# Shaping a nanobody against a cyanobacterial adenylyltransferase

Our target was the probable nicotinate-nucleotide adenylyltransferase from Cyanophyceae.

Target sequence: MQIALFGMSADPPHRGHGRVLRWLARHFDHVAVWAADNPYKQHQCPLRDRQAMLKLMIQDLPVPPGRIALYEELSHRHSLVSAQQARERWPQAELTLIVGADLVEQLPHWYKAAELFQLANILVMPRPGYRPSDQALAAIRQQGGQVAIAETLKTFEVSSSYYRQTEDAQALPTAVRAYINQRNLYPCTASSKEKQAIS

Starting nanobody, numbered sequentially like the target: DVQLVESGGGVVQPGGSLRLSCVASGYTFSISGMGWYRQAPGKEREKVAHILRIGILFYADSAKGRFTISRDESKNTVYLQMNSLRPEDTAAYYCRAFDSLGDGSYWGQGTLVTVSS

Backbone model:
Amino acid sequence: MQIALFGMSADPPHRGHGRVLRWLARHFDHVAVWAADNPYKQHQCPLRDRQAMLKLMIQDLPVPPGRIALYEELSHRHSLVSAQQARERWPQAELTLIVGADLVEQLPHWYKAAELFQLANILVMPRPGYRPSDQALAAIRQQGGQVAIAETLKTFEVSSSYYRQTEDAQALPTAVRAYINQRNLYPCTASSKEKQAIS
Amino acid sequence: DVQLVESGGGVVQPGGSLRLSCVASGYTFSISGMGWYRQAPGKEREKVAHILRIGILFYADSAKGRFTISRDESKNTVYLQMNSLRPEDTAAYYCRAFDSLGDGSYWGQGTLVTVSS
């Protein structure tokens, strides 16, 4: 199988994420998704709420059943650990790690990046305002990484930051918006922080 | 079942070119991606190039800019055009195809490439 590995902050998930996931579903046999637990990002909402919102968005996507699935066990601080877990689950699959263009400059400096590159190809998703340098792409390759850019994917102006600033309901899938309203998220409450700490 | 047969290997001088072919037969509509691997004597098998179903291409650093992977779906064939060959490119070259319905894959028997003066 050709499997896309896609860790997202999903804070909140938005229609731009949905379009990327639909594009991946056409290019891969399976899309394994998780809510990222990135130590270098300040997540506004707890992992549990971000996972729930991501699951709701996936359920509403117009893709074949089971083409895209959420894997809570892939939510690790390091992408290497996520890729190792994926290799254990799919011993013979070709794995491709999906990264936004905003992360390409950091990628050679990630935890044991050379080992990550032995486990998965790197597919860069274009983002407005971010153009990976030739030097950063070369650095990935020099560490044994195989990297390509998804040049056929059209970019969108919607981001999680855009939603948090504007509260534009059209930025979010209907089910994600309903979850946010029910849970009274953005801002996230002290009870949400307490639930995250207990897990 | 899928069978893969590589061809186009041989002996070539440094700076020369070769074109490898891998023909898939059998239940080929289950194939979701194909790639080229190589193994030099006493070394581990390494990925050289890979093509996804819709034509996204991946290359190893050693191949980037010198090798080109391509696919002819009408002939169930994947190619590796190898230019500017170097002695360190000497290896057995293997085709691999991935099954879309399972986590399994198929391998060819390999074709030998020797780059020597």

Everything said here about structures and binding comes from computation, and none of it was measured.

## The CDR loops and the target's N-terminal region

We began with four swaps in the binder, S32N/I56V/G102T/S105V, and predicted affinity fell sharply. In the starting design, binder Ser32 hydrogen-bonded to target Asp29, and binder Ile56 nestled against the target's Trp23, His27 and Leu123. In CDR3, Gly102 made a backbone hydrogen bond with target Met1, and Ser105 grazed target Gln92. The variant could not be placed reliably. Valine may have been too short for the Trp23 patch, but any of the four swaps could have been responsible.

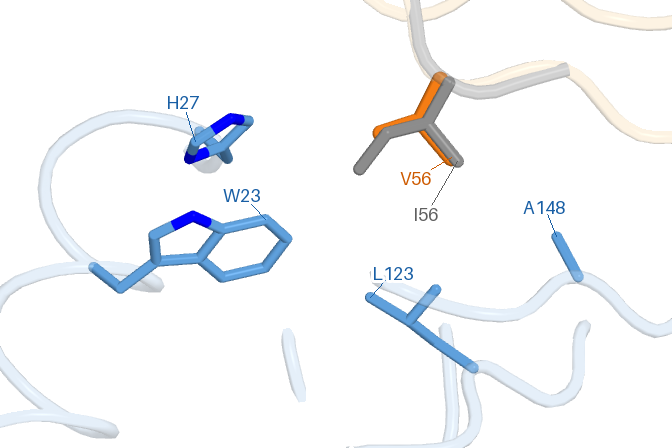
I56V laid onto the starting pose, with the old side chain gray, the new one orange, and target Trp23, His27, Leu123 and Ala148 blue. Dashes in these pictures mark polar contacts in a single prediction; the description keeps to bonds found in a majority of the models.

Back on the starting design, the next step was D103N/G104A in CDR3, and the modelled interface improved. Binder Asp103 had rested against the target's Trp90 and Pro91. The neutral asparagine kept Trp90 and hydrogen-bonded to the backbone of target Gln92, while binder position 104 stayed marginal. The binder's Arg96 and Ser105 also gained hydrogen bonds to Gln92, although its Gly102 lost the one to target Met1. The loop seemed to have settled toward Gln92, and both swaps went into the running best.

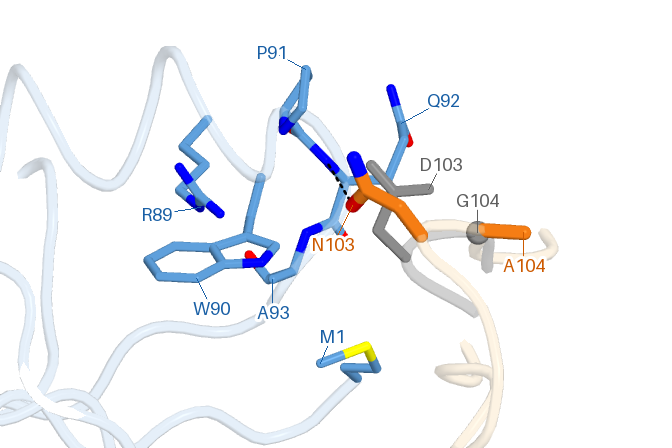
D103N/G104A beside target Met1, Trp90, Pro91 and Gln92.

Then came R53F/I54F in CDR2, and computed binding went down. Binder Arg53 had formed a salt bridge with target Asp29, albeit near the like-charged target Arg67, whereas phenylalanine found no lasting partner. Binder Phe54 leaned on target His27, just as isoleucine had. Nearby, binder Ile56 gained target Phe28, and binder Phe58 lost target Leu123. Two aromatic rings were probably a poor match for this polar edge.

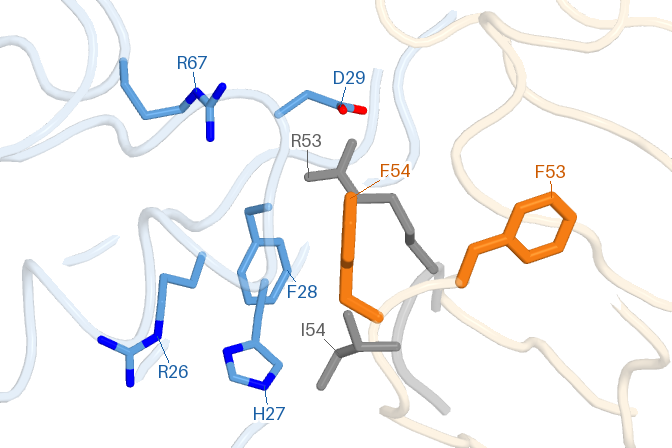
R53F/I54F near target Arg26, His27, Asp29 and Arg67.

With G33T/L52E/D99F/S100T, predicted affinity decreased steeply. Binder Leu52 had lain against the target's Gln2 and Phe28, and binder Asp99 had bonded backbone to backbone with target Met1. The binder's Gly33 and Ser100 had made only glancing contact. No dependable complex emerged, so we could only suspect the cost of putting a charged glutamate beside the Phe28 ring.

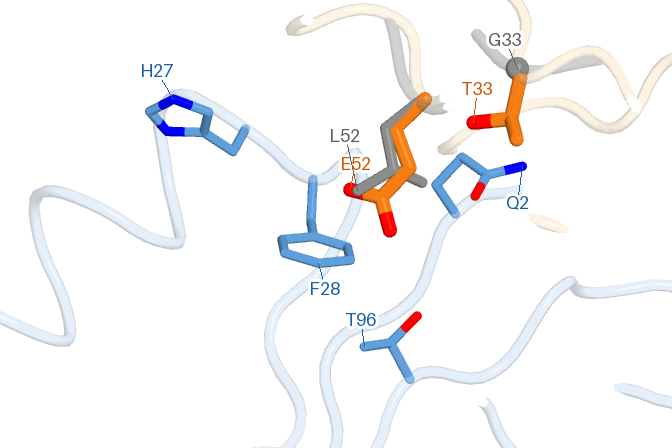
L52E and G33T laid onto the earlier pose, with target Gln2, His27, Phe28 and Thr96.

The pair Y59G/S105I was expected to reduce affinity greatly. Binder Tyr59 had only brushed target Gln146, while binder Ser105 had hydrogen-bonded to target Gln92, which an isoleucine side chain cannot do. Glycine may also have loosened the end of CDR2, but the variant's placement was too uncertain to tell.

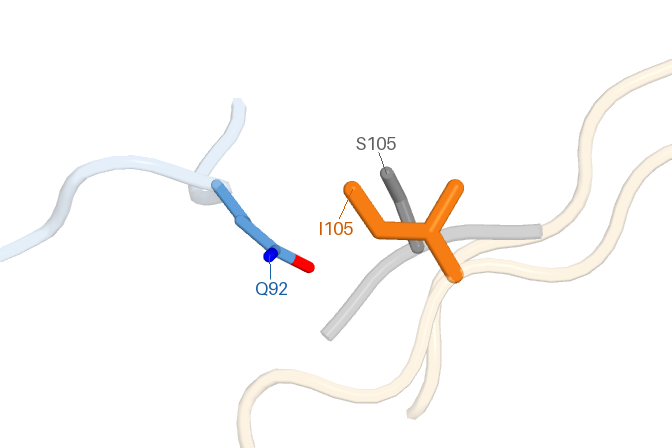
S105I next to target Gln92.

## The His27 helix and the strands beside it

The following step was a single swap, I54K, and predicted affinity rose substantially. The binder's new lysine lay against target His27, as the isoleucine had. Binder Phe58 picked up target Thr96, while binder Arg53 lost its salt bridge to target Asp29. Those contacts did not readily explain so large a gain. Perhaps lysine suited this edge because its carbon chain could cover the histidine while its charged tip stayed in water. The running best now carried I54K/D103N/G104A.

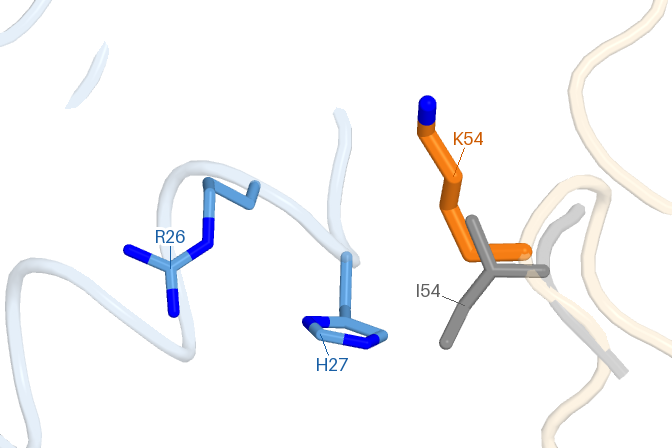
I54K alongside target Arg26 and His27.

When F98N was made alone in CDR3, the modelled interface deteriorated. The binder's phenylalanine had covered the target's Ala93 and Glu94, and asparagine traded that for a hydrogen bond to target Gln2. Binder Arg53 regained target Asp29, and binder Arg96 bonded to target Glu94 and the Gln92 backbone, while binder Phe58 lost target Thr96. Apparently the new polar links were worth less than the lost aromatic packing.

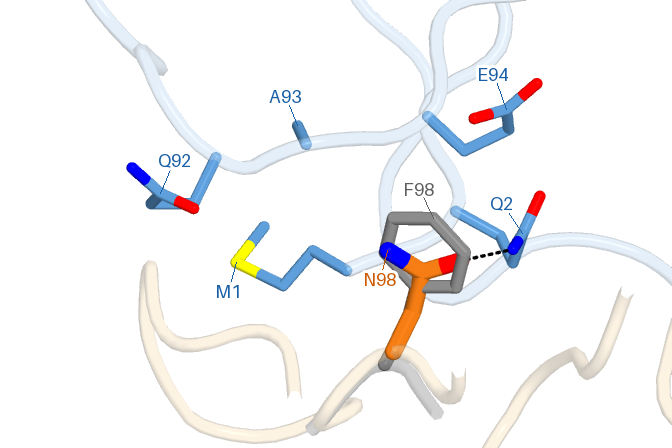
F98N among target Gln2, Gln92, Ala93 and Glu94.

Next, S32F/K54G/F58L/G102A sent computed binding far down. Binder position 32 lost its hydrogen bond to target Asp29, and binder Gly54 hardly reached target His27. Binder Leu58 kept the target's Asn121, Gln146 and Ala148 and added Val147, but let go of Thr96 and Leu123. New links from binder Ala102 to target Met1, and from binder Arg53 to target Gln2, His27 and Asp29, did not compensate. Shrinking two CDR2 side chains plausibly contributed.

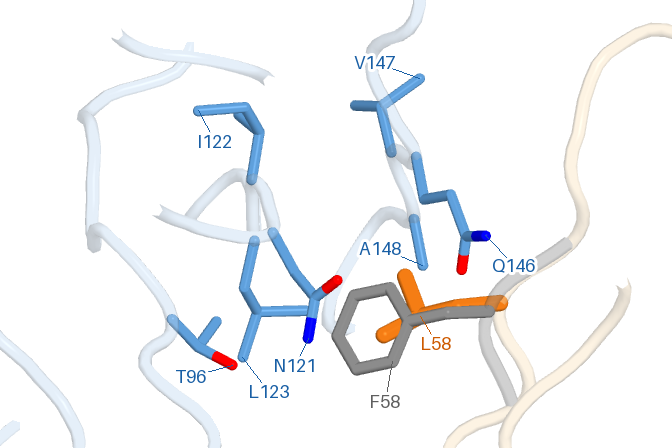
F58L facing target Thr96, Asn121, Leu123, Gln146, Val147 and Ala148.

## The Gln92 loop and the patch around Phe28

After G102L/S105A, predicted affinity fell. Leucine at binder position 102 only skimmed target Met1, as glycine had, so the added bulk bought no real contact. Alanine at binder position 105 lacked the hydroxyl that had bonded to target Gln92. Either that missing bond or the loss of glycine's flexibility could have mattered.

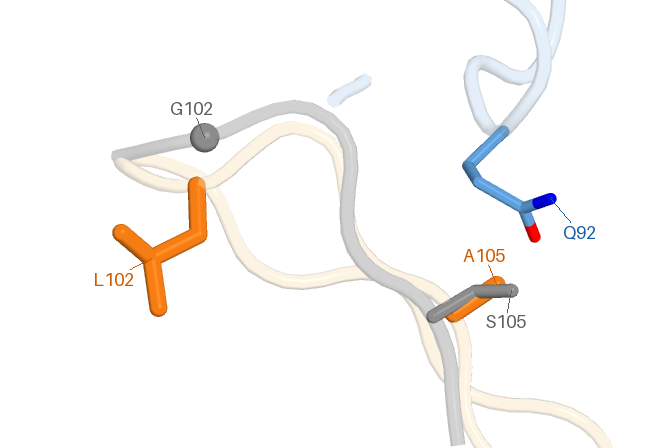
G102L/S105A with target Gln92.

The step L52F/S105L made the modelled interface deteriorate badly, leaving no trustworthy arrangement to inspect. It replaced binder Leu52, which had fitted against the target's Gln2 and Phe28, and again removed the hydroxyl joining binder Ser105 to target Gln92. A rigid ring may have been too large for the leucine's place.

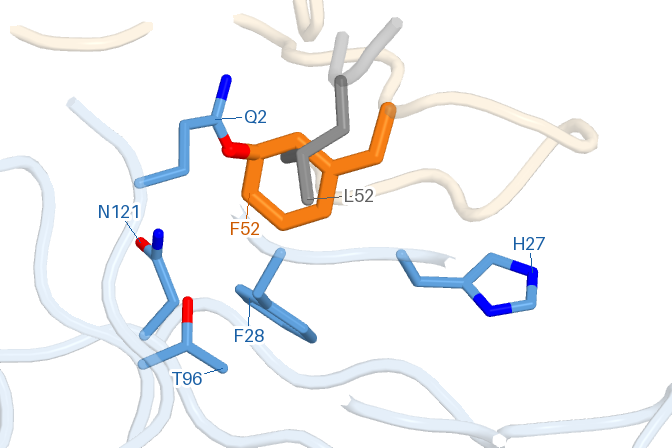
L52F near target Gln2, His27, Phe28 and Thr96.

For I56R/Y59G/S100P/N103Y, computed binding went down heavily. Binder Ile56 had sat among the target's Trp23, His27, Phe28 and Leu123, and binder Asn103 against target Trp90, with the other two positions at the fringe. The variant had no reliable placement. A charge in that largely hydrophobic patch was one suspect, and backbone disturbance from glycine or proline was another.

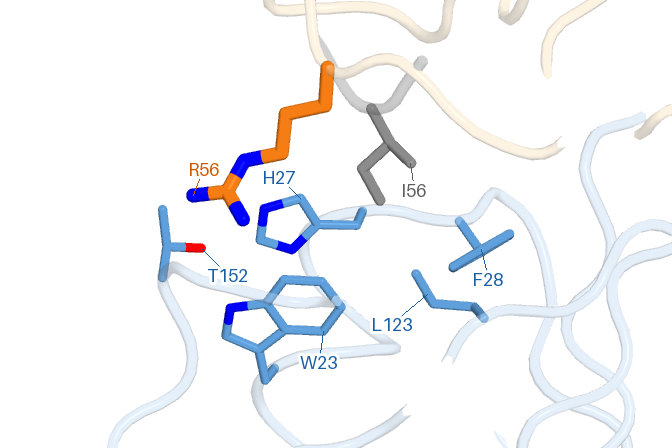
I56R laid onto the earlier pose, with target Trp23, His27, Phe28 and Leu123.

I56Q/R96V followed, and predicted affinity decreased greatly. Binder Arg96 had made only slight contact with target Gln92, whereas binder Ile56 had filled the Trp23 patch, where a polar amide would give up water for little return. That made the glutamine a plausible cause, although no convincing complex was available to confirm it.

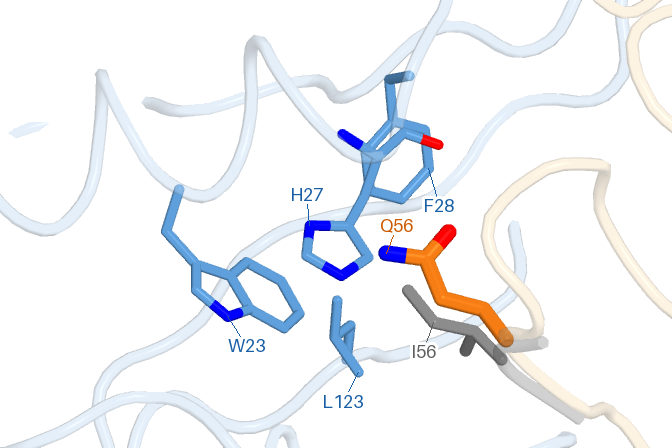
I56Q overlaid on the earlier pose, beside target Trp23, His27, Phe28 and Leu123.

Two aromatic swaps, L52Y/I56F, were expected to reduce affinity severely. The binder's Leu52 and Ile56 had both touched target Phe28, and their replacements yielded no credible binding position. Crowding seemed likely, suggesting that size mattered on this surface as well as hydrophobicity.

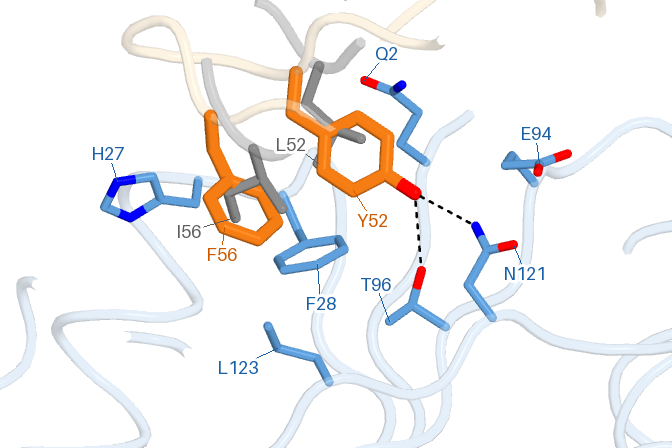
L52Y/I56F around target Gln2, His27, Phe28 and Leu123.

## From Trp90 to Glu94, and the Trp23 patch

With L52I/L57A/N103D/A104G, predicted affinity increased. Binder Ile52 kept leucine's partners, target Gln2 and Phe28, and binder position 57 still only grazed target Ala148. The restored binder Asp103 spread from target Trp90 onto Pro91 and Gln92, and hydrogen-bonded to the target backbone at Gln92 and Ala93, while binder Gly104 remained marginal. In CDR2, Arg53 engaged target His27 and Asp29, Lys54 reached target Arg26, and Ile56 lost target Leu123.

This step undid the two CDR3 swaps that had helped earlier. Their value may have depended on context, or the CDR2 swaps may have outweighed their removal. The running best became the starting design plus L52I/I54K/L57A.

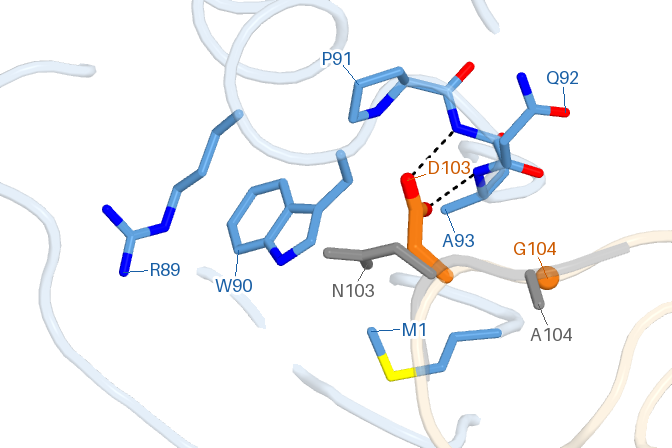
N103D/A104G beside target Trp90, Pro91, Gln92 and Ala93.

On that background, R96Y/F98K brought a large fall in predicted affinity. Binder Phe98 had rested on target Glu94, but lysine hydrogen-bonded to the target's Gln92 backbone instead of pairing with the acid. Binder position 96 merely shifted its faint contact from Gln92 to Glu94. Binder His50 switched its hydrogen bond from target Gln2 to Asn121, binder Lys47 lost its backbone bond to target Gln146, and binder Asp103 left target Trp90. Together the swaps appeared to unsettle the wider interface.

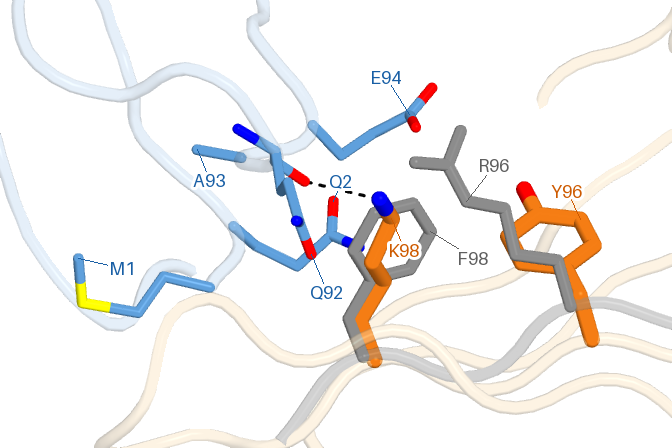
R96Y/F98K near target Gln2, Gln92, Ala93 and Glu94.

The next step, I56V/F98W, took computed binding down. Binder Val56 held target Trp23 but no longer reached His27, which binder Ile52 now touched. Binder Trp98 lay on target Glu94 like the phenylalanine before it, gaining no partner. Valine's shorter reach was a reasonable explanation, though tryptophan's bulk could not be excluded.

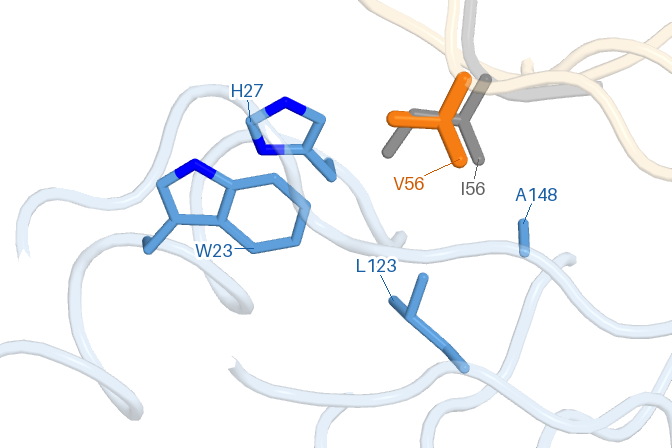
I56V against target Trp23, His27, Leu123 and Ala148.

## The rims near Gln146 and Asp29

Y59N was made by itself, and the modelled interface deteriorated markedly. Binder Tyr59 had only skimmed the target's Arg141, Gly145 and Gln146, and asparagine did much the same, also brushing Val147. Binder Ala60 gained target Gln146, while binder Lys64 left target Arg141, ending both a contact and a like-charge pairing. These shifts hardly explained the size of the loss. The tyrosine may have been supporting the nanobody's own structure.

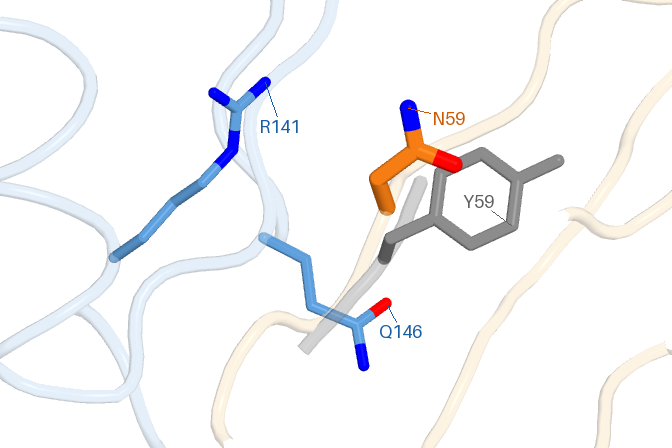
Y59N beside target Arg141 and Gln146.

With S32V/I52L/Y59Q/S100N, predicted affinity fell a long way, and the binder could not be positioned with confidence. Valine could not reproduce the hydrogen bond from binder Ser32 to target Asp29, and the binder's Tyr59 was gone again. Those seemed likelier causes than the other swaps, since binder Leu52 had fitted target Gln2 and Phe28 before, and binder Ser100 had scarcely met the target.

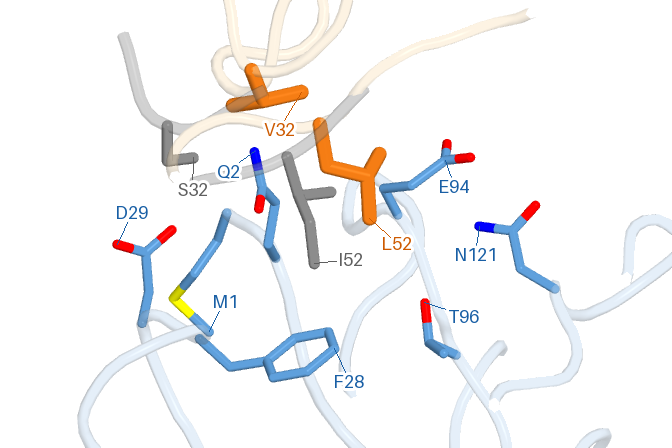
I52L and S32V near target Gln2, Phe28 and Asp29.

## The interface as a whole

The overall best design therefore carried L52I/I54K/L57A, swaps that together were expected to enhance affinity greatly over the start. Its interface was predicted with confidence.

Final sequence: DVQLVESGGGVVQPGGSLRLSCVASGYTFSISGMGWYRQAPGKEREKVAHIIRKGIAFYADSAKGRFTISRDESKNTVYLQMNSLRPEDTAAYYCRAFDSLGDGSYWGQGTLVTVSS

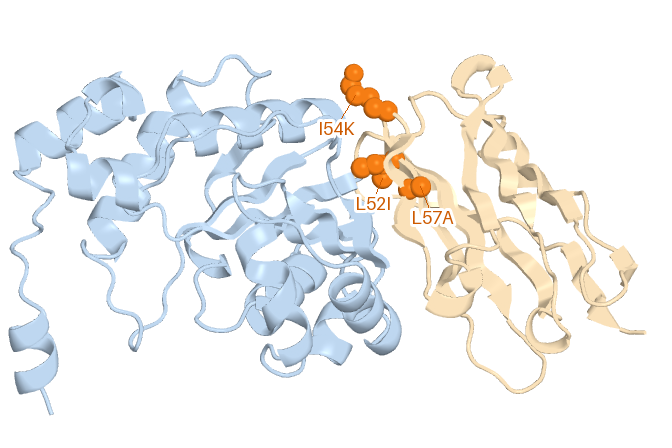
The whole final complex, with the target pale blue, the binder pale orange, and the side chains of L52I/I54K/L57A as orange spheres.

So what did this target want from a binder? In CDR2, the predictions favored medium-sized aliphatic side chains: isoleucine or leucine at 52 against target Gln2 and Phe28, and isoleucine at 56 against target Trp23 and His27. They favored lysine at 54, beside target Arg26 and His27, the only gain traced to a single swap. They also favored keeping the binder's aromatic residues, with Phe58 across the target's strands, Phe98 on target Glu94, and Tyr59 despite its faint contact.

Around these, the best model retained polar links from binder Ser32 and Arg53 to target Asp29, from binder Lys47 to target Glu94 and Asn121, and from binder His50 to target Gln2. The binder's Asp99 and Asp103 held the target backbone at Met1 and along the Gln92 loop, respectively.

The predictions argued most directly against asparagine in place of binder Tyr59 or Phe98. Less certainly, because those swaps came in groups, they disfavored charged, polar or aromatic side chains at binder positions 52 and 56, smaller ones at 56 and 58, and replacing the binder's Ser32 or Ser105.